Target, the two-component system response regulator CiaR from Lactobacillales (possibly a single domain): MRIQALLKRSGKLNDNSITYGDIQVNLATNSTLVDGQEVELLGKEFDLLVYFLQNQNVILPKTQIFDRLWGFDSDTTVSVVEVYISKIRKKLKETKFTSNLQTIRSVGYILKDVD

Starting nanobody, numbered sequentially like the target: QVQLQESGGGLVMTGGSLRLSCAVSGRTFGIYKVAWFRQAPGKEREFVSGMDVRDGITYSADSVKDRFTISRDKTKNTVYLQMNSLKPEDTAVYYCAARDLLEPPYSSGGFGADYWGQGTQVTVSS

In silico complex, binder last:
Amino acid sequence: MRIQALLKRSGKLNDNSITYGDIQVNLATNSTLVDGQEVELLGKEFDLLVYFLQNQNVILPKTQIFDRLWGFDSDTTVSVVEVYISKIRKKLKETKFTSNLQTIRSVGYILKDVD
Amino acid sequence: QVQLQESGGGLVMTGGSLRLSCAVSGRTFGIYKVAWFRQAPGKEREFVSGMDVRDGITYSADSVKDRFTISRDKTKNTVYLQMNSLKPEDTAVYYCAARDLLEPPYSSGGFGADYWGQGTQVTVSS
Repeated sequence: MRIQALLKRSGKLNDNSITYGDIQVNLATNSTLVDGQEVELLGKEFDLLVYFLQNQNVILPKTQIFDRLWGFDSDTTVSVVEVYISKIRKKLKETKFTSNLQTIRSVGYILKDVD
Repeated sequence: QVQLQESGGGLVMTGGSLRLSCAVSGRTFGIYKVAWFRQAPGKEREFVSGMDVRDGITYSADSVKDRFTISRDKTKNTVYLQMNSLKPEDTAVYYCAARDLLEPPYSSGGFGADYWGQGTQVTVSS
């Protein structure tokens, strides 16, 4: 069972957020803050960040990321994963996310926990 | 717990129309994508049409995009698939699937879906 699932409140009015170093994500509003300042992540960029935050210290193969984010889409290939990783690395430049996101050559990616 | 229930399937003649419904119940907050898949006997399940309910953007497989339309009724937490100009090759069990942003289950089903309905049969006779 993932740590994120254990920390979530059961509830009707959602106040669920994920804190990761300097990043705070609000799952109810689909917003991302870096040191209290909003950073605009669009569509699948936000979904990709959330997927990593919910799966820290787990190697996520590119095909698994692709299935999770693009499995409901019929018109793209696995290479799109690399494009979106690049997009969020640029938007979250100089954060704990980017410093702790490691590329595992020929496999995928892992987000290490904050410490 | 999130549950999906399909309805509206049945027998229809070639050229006819059907509207499928996918009712989302339980915790509906956090469900952000709903999609239709179908599986014909002896074939793999395939994507038909889907919607991101946050912005209303829809996606459809090329084979159906001119004939099938996905829509949503927010007040009933229900997603519809309007199927027009039906052909025998559209015969399949149609499944509703959903993605949960808030509390995704530990182990998800295929296609990155978190929840699946039980399916509704559509049969198109010639």

All structures and binding effects described here are model predictions, and experiments might show otherwise.

## Design 1: CDR1 and CDR3

The starting nanobody, the first parent, received Tyr32→Asp, Glu103→Gln, Ser108→Arg and Ala113→Val. Tyr32 had grazed the target's Asp47 and Arg68, and Ala113 had rested on its Phe72, while Glu103 and Ser108 had no lasting contacts. The modelled interface deteriorated sharply, leaving no reliable pose. An aspartate near target Asp47 may have been repelled, but no replacement could be singled out.

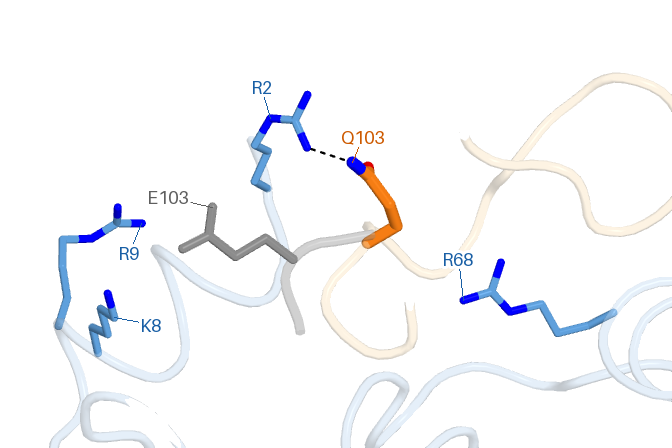
Glu103→Gln near target Arg2, Lys8, Arg9 and Arg68, with the old side chain gray, the new one orange and target residues blue. Here and below, any dashes link polar atoms that lie close in one sampled model; a bond that most other predictions lack is treated as absent in the text.

## Design 2: all three loops

Phe29→Leu, Tyr59→Val, Leu102→Tyr and Gly112→Ala were combined. On the target, Phe29 had touched Ala28, Tyr59 had lain against Asp73, Leu102 had packed on Asn16 and Leu27, and the Gly112 backbone had hydrogen-bonded to Arg68. A severe deterioration of the modelled interface followed. The complex could not be placed with confidence, and with every replacement altering a contact, the cause remained open.

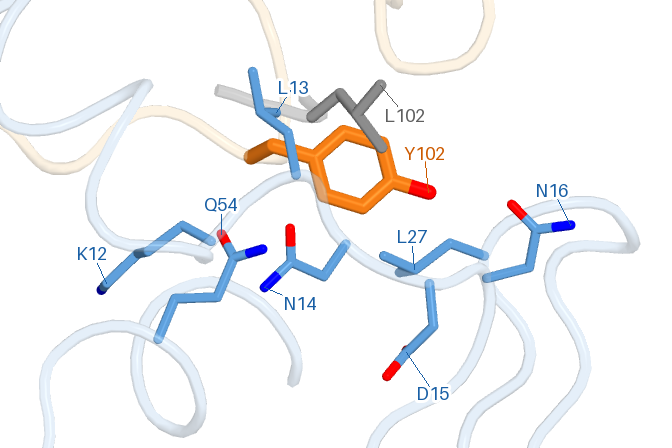
Leu102→Tyr beside target Leu13, Asn16, Leu27 and Gln54.

## Design 3: position 99

Arg99→Asn altered a CDR3 residue that had packed on target Arg68 and Phe72 and hydrogen-bonded to the Arg68 backbone, despite the like charges. The modelled interface deteriorated. Asn99 kept the packing but lost the hydrogen bond, and the bond from binder Gly112 to target Arg68 also disappeared. Asparagine was probably too short to reach the backbone, a cost that outweighed any relief from repulsion.

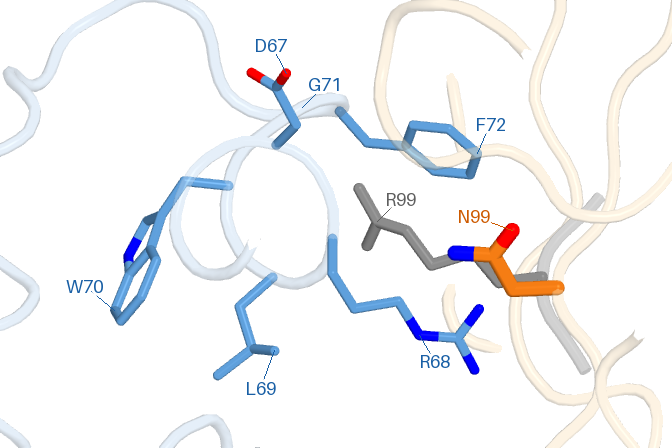
Arg99→Asn beside target Asp67, Arg68 and Phe72.

## Design 4: position 114

In CDR3, Asp114→Asn replaced the salt-bridge partner of target Arg68. The modelled interface deteriorated greatly, and no dependable pose emerged. Because asparagine has nearly the shape of aspartate, the result pointed to the negative charge as the important property.

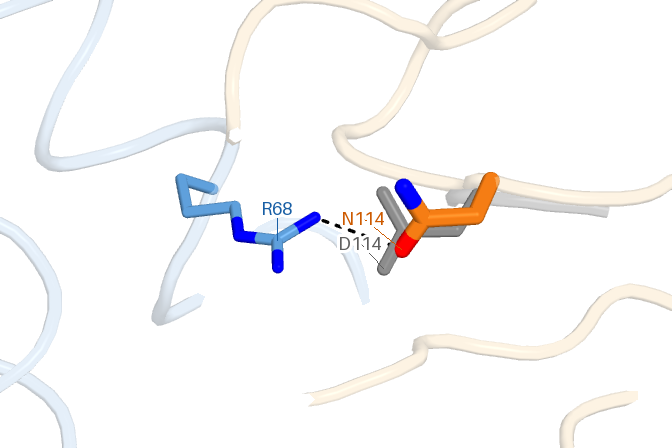
Asp114→Asn opposite target Arg68.

## Design 5: position 59

Tyr59→Asn changed the CDR2 residue whose ring had lain against target Asp73. The modelled interface improved markedly, and this design became the parent. Asn59 still packed on Asp73 and added hydrogen bonds to the target's Ser74 and Phe72 backbone, although binder Phe29 lost its contact with target Ala28. A compact amide seemed to suit this polar loop better than a large ring, through its hydrogen bonds, its smaller size or both.

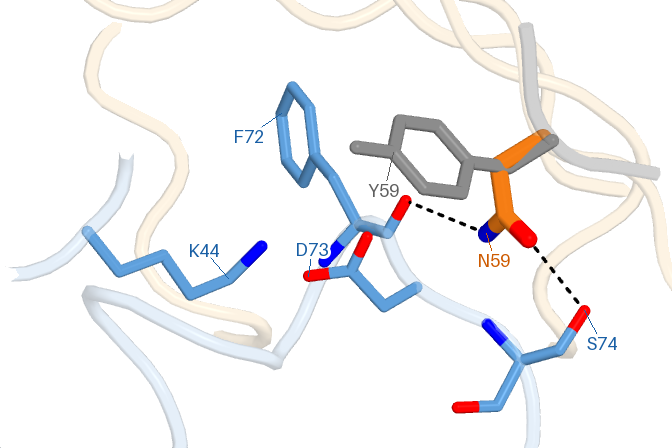
Tyr59→Asn beside target Phe72, Asp73 and Ser74.

## Design 6: along CDR3

This design carried Leu101→Val, Leu102→Pro, Phe111→Asp and Gly112→Leu. The two leucines had covered target Asn16, Leu27 and Val50, with the Leu101 backbone bonded to target Gln54. Phe111 had brushed the target's Asp67, Gly71 and Phe72, and Gly112 had bonded to its Arg68. The modelled interface deteriorated steeply, with no credible pose. Proline restricts a backbone and leucine lacks glycine's freedom, so a distorted loop was one possible explanation.

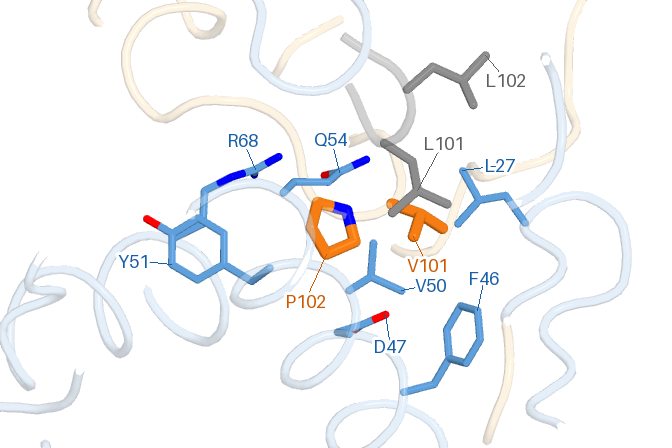
Leu101→Val and Leu102→Pro near target Leu27, Val50 and Gln54.

## Design 7: CDR2 and CDR3

Asn59→Leu was joined by Asp100→Met, Leu102→Gln and Glu103→Thr. Asn59 had engaged the target's Phe72–Ser74 loop, the Asp100 backbone had bonded to target Arg68, and Leu102 had packed on target Asn16 and Leu27. Glu103 had no steady partner. Deterioration of the modelled interface was pronounced, and the pose became uncertain. Leucine could not supply the side-chain hydrogen bonds of Asn59, though its share of the loss was unknown.

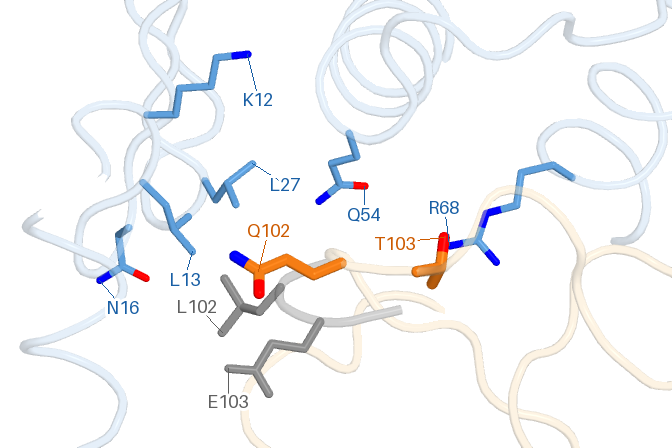
Leu102→Gln and Glu103→Thr near target Asn16, Leu27, Gln54 and Arg68.

## Design 8: three rings and an amide

The replacements were Tyr32→Trp, Asn59→Phe, Pro104→Tyr and Gly112→Asn. On the target, Tyr32 had skimmed Asp47 and Arg68, Asn59 had bonded to Phe72 and Ser74, Pro104 had rested on Gln54, and Gly112 had bonded to Arg68. The modelled interface deteriorated heavily. No trustworthy pose was found, perhaps because every replacement added bulk at or near the contact surface.

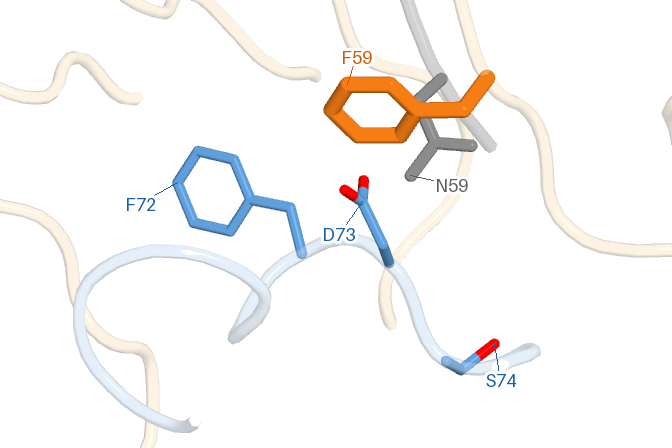
Asn59→Phe beside target Phe72, Asp73 and Ser74.

## Design 9: positions 32, 59, 103 and 108

Tyr32→Phe, Asn59→Tyr, Glu103→Ala and Ser108→Arg came together. Tyr32 had lightly touched target Asp47 and Arg68, Asn59 had bonded to the Phe72–Ser74 loop, and the other two had no persistent contacts. The modelled interface deteriorated substantially, and the binder shifted.

Phe32 packed on target Asp47, Arg68 and Leu69, Ala103 grazed Arg68, and Arg108 found no partner. Tyr59 kept only the packing on target Asp73. Binder Asp52 gained a salt bridge to target Lys44, but binder Leu101 lost its hold on target Leu27 and Gln54. Reversing the gain of design 5 probably contributed.

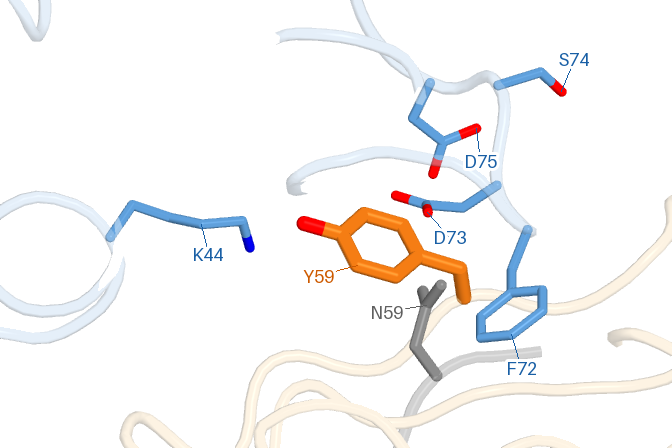
Asn59→Tyr near target Lys44, Phe72, Asp73 and Ser74.

## Design 10: position 97

Ala97→Ile enlarged a residue at the base of CDR3 that had packed on target Phe72. The modelled interface deteriorated. Ile97 still met the ring, but the binder moved: its Phe29 and Tyr32 gained contacts, while its Leu101 left target Leu27 and Gln54 and its Leu102 left target Asn16. The branched side chain probably took up too much room beside Phe72, displacing contacts farther along the loop.

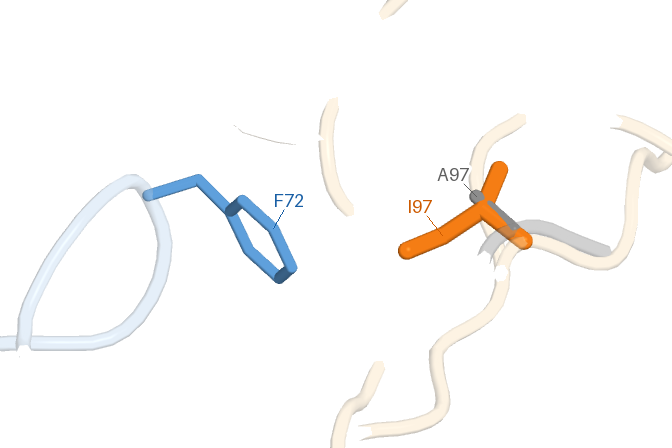
Ala97→Ile beside target Phe72, with the two binders superposed.

## Design 11: positions 34, 54, 113 and 114

Val34→Ala, Arg54→Asn, Ala113→Met and Asp114→Asn were tested together. Val34 had grazed target Phe72 and Ala113 had packed on it, while Arg54 and Asp114 had formed salt bridges with target Asp47 and Arg68, respectively. The modelled interface deteriorated, and the pose shifted.

Ala34 made no steady contact, and Met113 stayed on Phe72. Asn54 hydrogen-bonded to target Asn30 and Asp47, and Asn114 to target Arg68. These neutral bonds may have been weaker substitutes for the salt bridges. The contacts did not explain why a pose survived here when Asp114→Asn alone had left none.

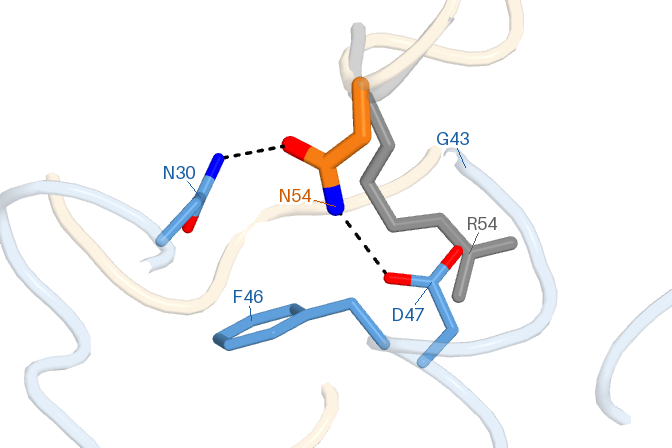
Arg54→Asn near target Asn30, Gly43, Phe46 and Asp47, with the two binders superposed.

## Design 12: positions 29, 99, 102 and 114

This design combined Phe29→Tyr, Arg99→Ile, Leu102→Tyr and Asp114→Gln. Phe29 had brushed target Leu13 and Asn16, and Leu102 had packed on target Asn16 and Leu27. Arg99 had bonded to the backbone of target Asp67 and Arg68, and Asp114 had paired with the Arg68 charge. The modelled interface deteriorated drastically, with no convincing pose. Losing both polar side-chain links to Arg68 was a plausible cause, though not an isolated one.

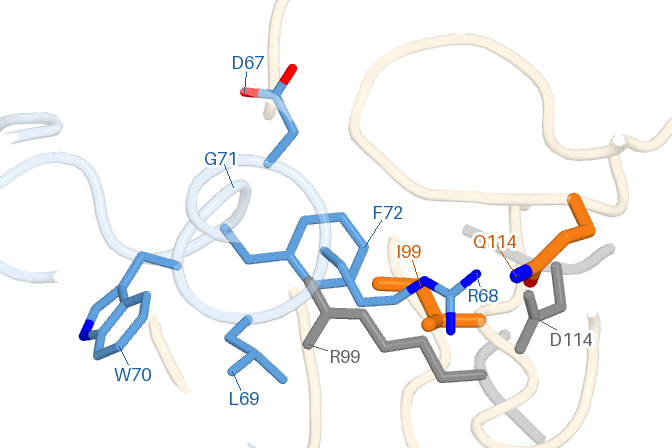
Arg99→Ile and Asp114→Gln around target Asp67, Arg68 and Phe72.

## Design 13: positions 29, 59, 98 and 99

Phe29→Met, Asn59→Gly, Ala98→Leu and Arg99→Gln were introduced. Phe29 and Ala98 had only marginal contacts, the former with target Leu13 and Asn16 and the latter with target Phe72. Asn59 had bonded to the Phe72–Ser74 loop, and Arg99 had lain on target Arg68 and Phe72 while bonding to the backbone. The modelled interface improved, and all four replacements passed into the new parent.

Gln99 kept the packing and the bond to the Arg68 backbone without the like charge, possibly because glutamine reaches farther than asparagine. Met29 and Leu98 remained peripheral, and Gly59 had no steady contact, so hydrogen bonds from position 59 were evidently dispensable here. Binder Ile31 gained packing on target Ala28 and binder Lys33 a salt bridge to target Asp47, while binder Leu101 lost its packing on target Leu27 and Val50. No single replacement could be credited.

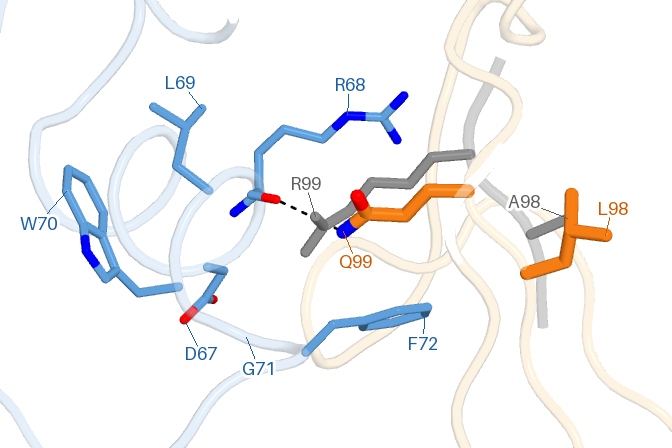
Arg99→Gln and Ala98→Leu near target Asp67, Arg68 and Phe72.

## Design 14: positions 50, 54, 98 and 112

The parent received Gly50→Ser, Arg54→Asp, Leu98→Met and Gly112→Asn. Gly50 and Leu98 had skimmed target Phe72, Arg54 had paired with target Asp47, and Gly112 had bonded to target Arg68. The modelled interface deteriorated sharply and lacked a reliable pose. An acid facing Asp47 would be expected to turn attraction into repulsion, although the other replacements may also have mattered.

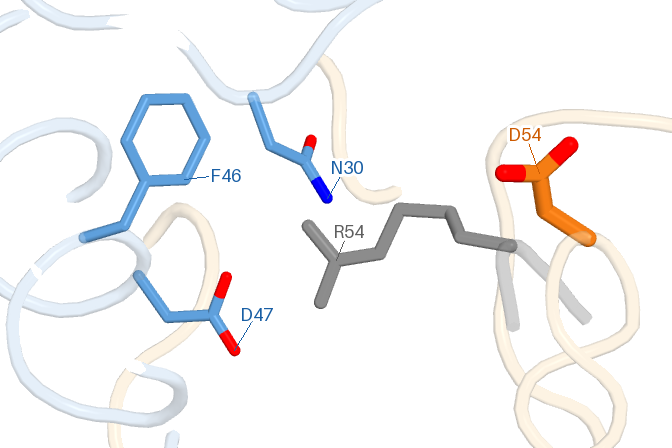
Arg54→Asp near target Asn30, Phe46 and Asp47, with the two binders superposed.

## Design 15: position 54

On its own, Arg54→Ser replaced the CDR2 residue that had formed a salt bridge with target Asp47. A large deterioration of the modelled interface resulted, and the pose was no longer well defined. Serine has neither the charge nor the reach of arginine. Together with the asparagine and aspartate variants, this suggested that the salt bridge was an anchor.

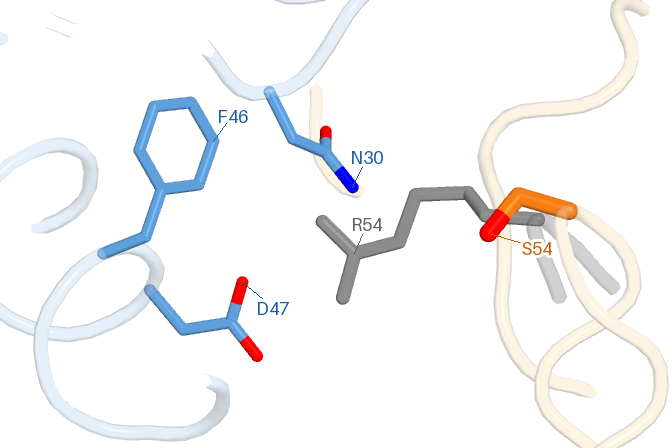
Arg54→Ser near target Asn30, Phe46 and Asp47, with the two binders superposed.

## Design 16: positions 29, 34, 98 and 112

Met29→Asn, Val34→Leu, Leu98→Met and Gly112→Gln were combined. Met29 had just reached target Asn16, Val34 and Leu98 had grazed target Phe72, and Gly112 had bonded to target Arg68. The modelled interface deteriorated severely, leaving the placement in doubt. Suspicion fell on Gly112, the only firm contact among them, though effects on the nanobody's own packing were also possible.

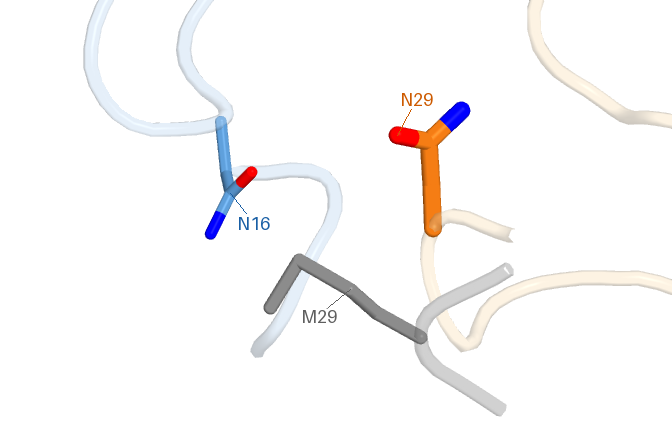
Met29→Asn near target Asn16, with the two binders superposed.

## Design 17: positions 35, 98, 113 and 114

This design carried Ala35→Phe, Leu98→Lys, Ala113→Leu and Asp114→Tyr. Both alanines had packed on target Phe72, Leu98 had brushed it, and Asp114 had paired with target Arg68. The modelled interface deteriorated greatly, and no dependable pose remained. Crowding around Phe72 and loss of the salt bridge could each have been responsible.

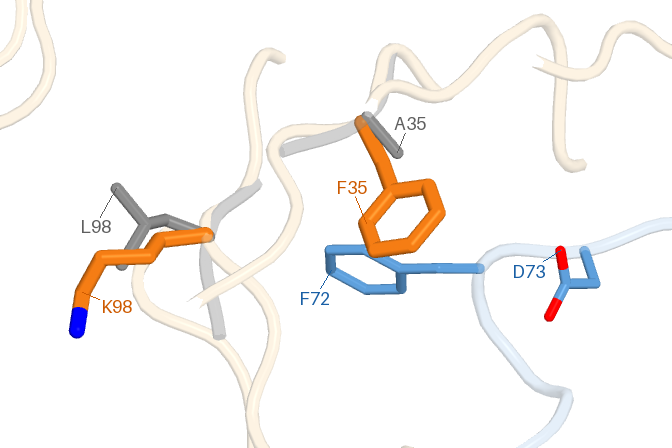
Ala35→Phe and Leu98→Lys near target Phe72 and Asp73, with the two binders superposed.

## Design 18: position 112

Gly112→Lys added a side chain where the CDR3 backbone had hydrogen-bonded to target Arg68. Deterioration of the modelled interface was steep, with no credible pose. Repulsion from Arg68 may have contributed, but designs with alanine, leucine, asparagine or glutamine here had fared similarly, albeit alongside other replacements. A need for glycine's small size or backbone freedom fitted all of them.

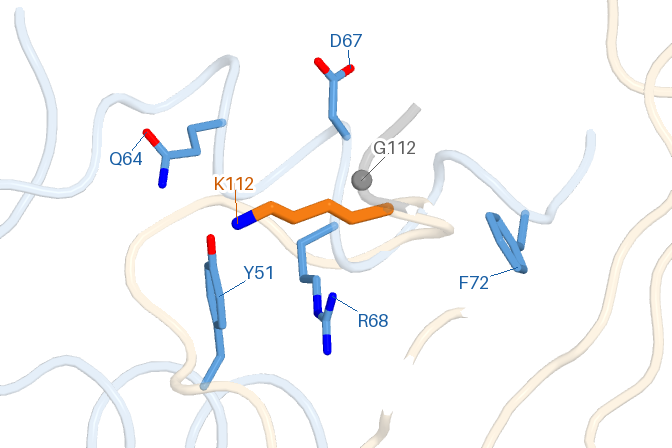
Gly112→Lys near target Tyr51, Gln64, Asp67, Arg68 and Phe72, with the two binders superposed.

## What CiaR favored in a binder

Design 13 was the best overall, differing from the start by Phe29→Met, Tyr59→Gly, Ala98→Leu and Arg99→Gln. Its modelled interface was greatly improved and confidently predicted.

Its sequence: QVQLQESGGGLVMTGGSLRLSCAVSGRTMGIYKVAWFRQAPGKEREFVSGMDVRDGITGSADSVKDRFTISRDKTKNTVYLQMNSLKPEDTAVYYCALQDLLEPPYSSGGFGADYWGQGTQVTVSS

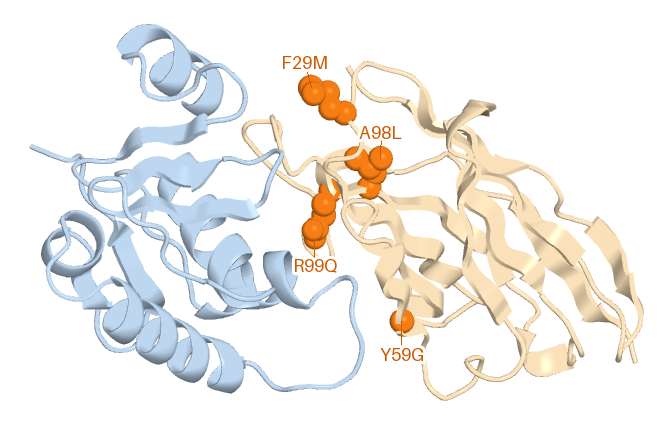
The final complex, with the target pale blue, the binder pale orange and side chains that differ from the start as orange spheres.

The predictions favored a binder built around target Phe72, Arg68 and Asp47. The Phe72 ring was met by binder Lys33, Ala35, Phe37, Phe47, Ala97, Gln99 and Ala113, a mix of framework aromatics, small residues and long side chains. Target Arg68 called for a negative charge at binder position 114, glycine at 112 and a backbone bond from Asp100. At position 99 it appeared to suit a polar side chain long enough to reach its backbone, such as glutamine or arginine. Target Asp47 favored the long, positive binder Arg54, supported by Lys33.

Farther along CDR3, Leu102 packed on target Asn16 and Leu27, the backbones of Leu101 and Leu102 bonded to target Gln54, and Glu103 paired with target Lys8. These residues were never replaced singly, so their importance was less certain. Near the target's Asp73 and Ser74, the better designs had asparagine or glycine at binder position 59.

The predictions argued against neutralizing binder Arg54 or Asp114, adding a side chain at 112, enlarging Ala97, shortening residue 99 to asparagine, or placing a bulky residue at 59.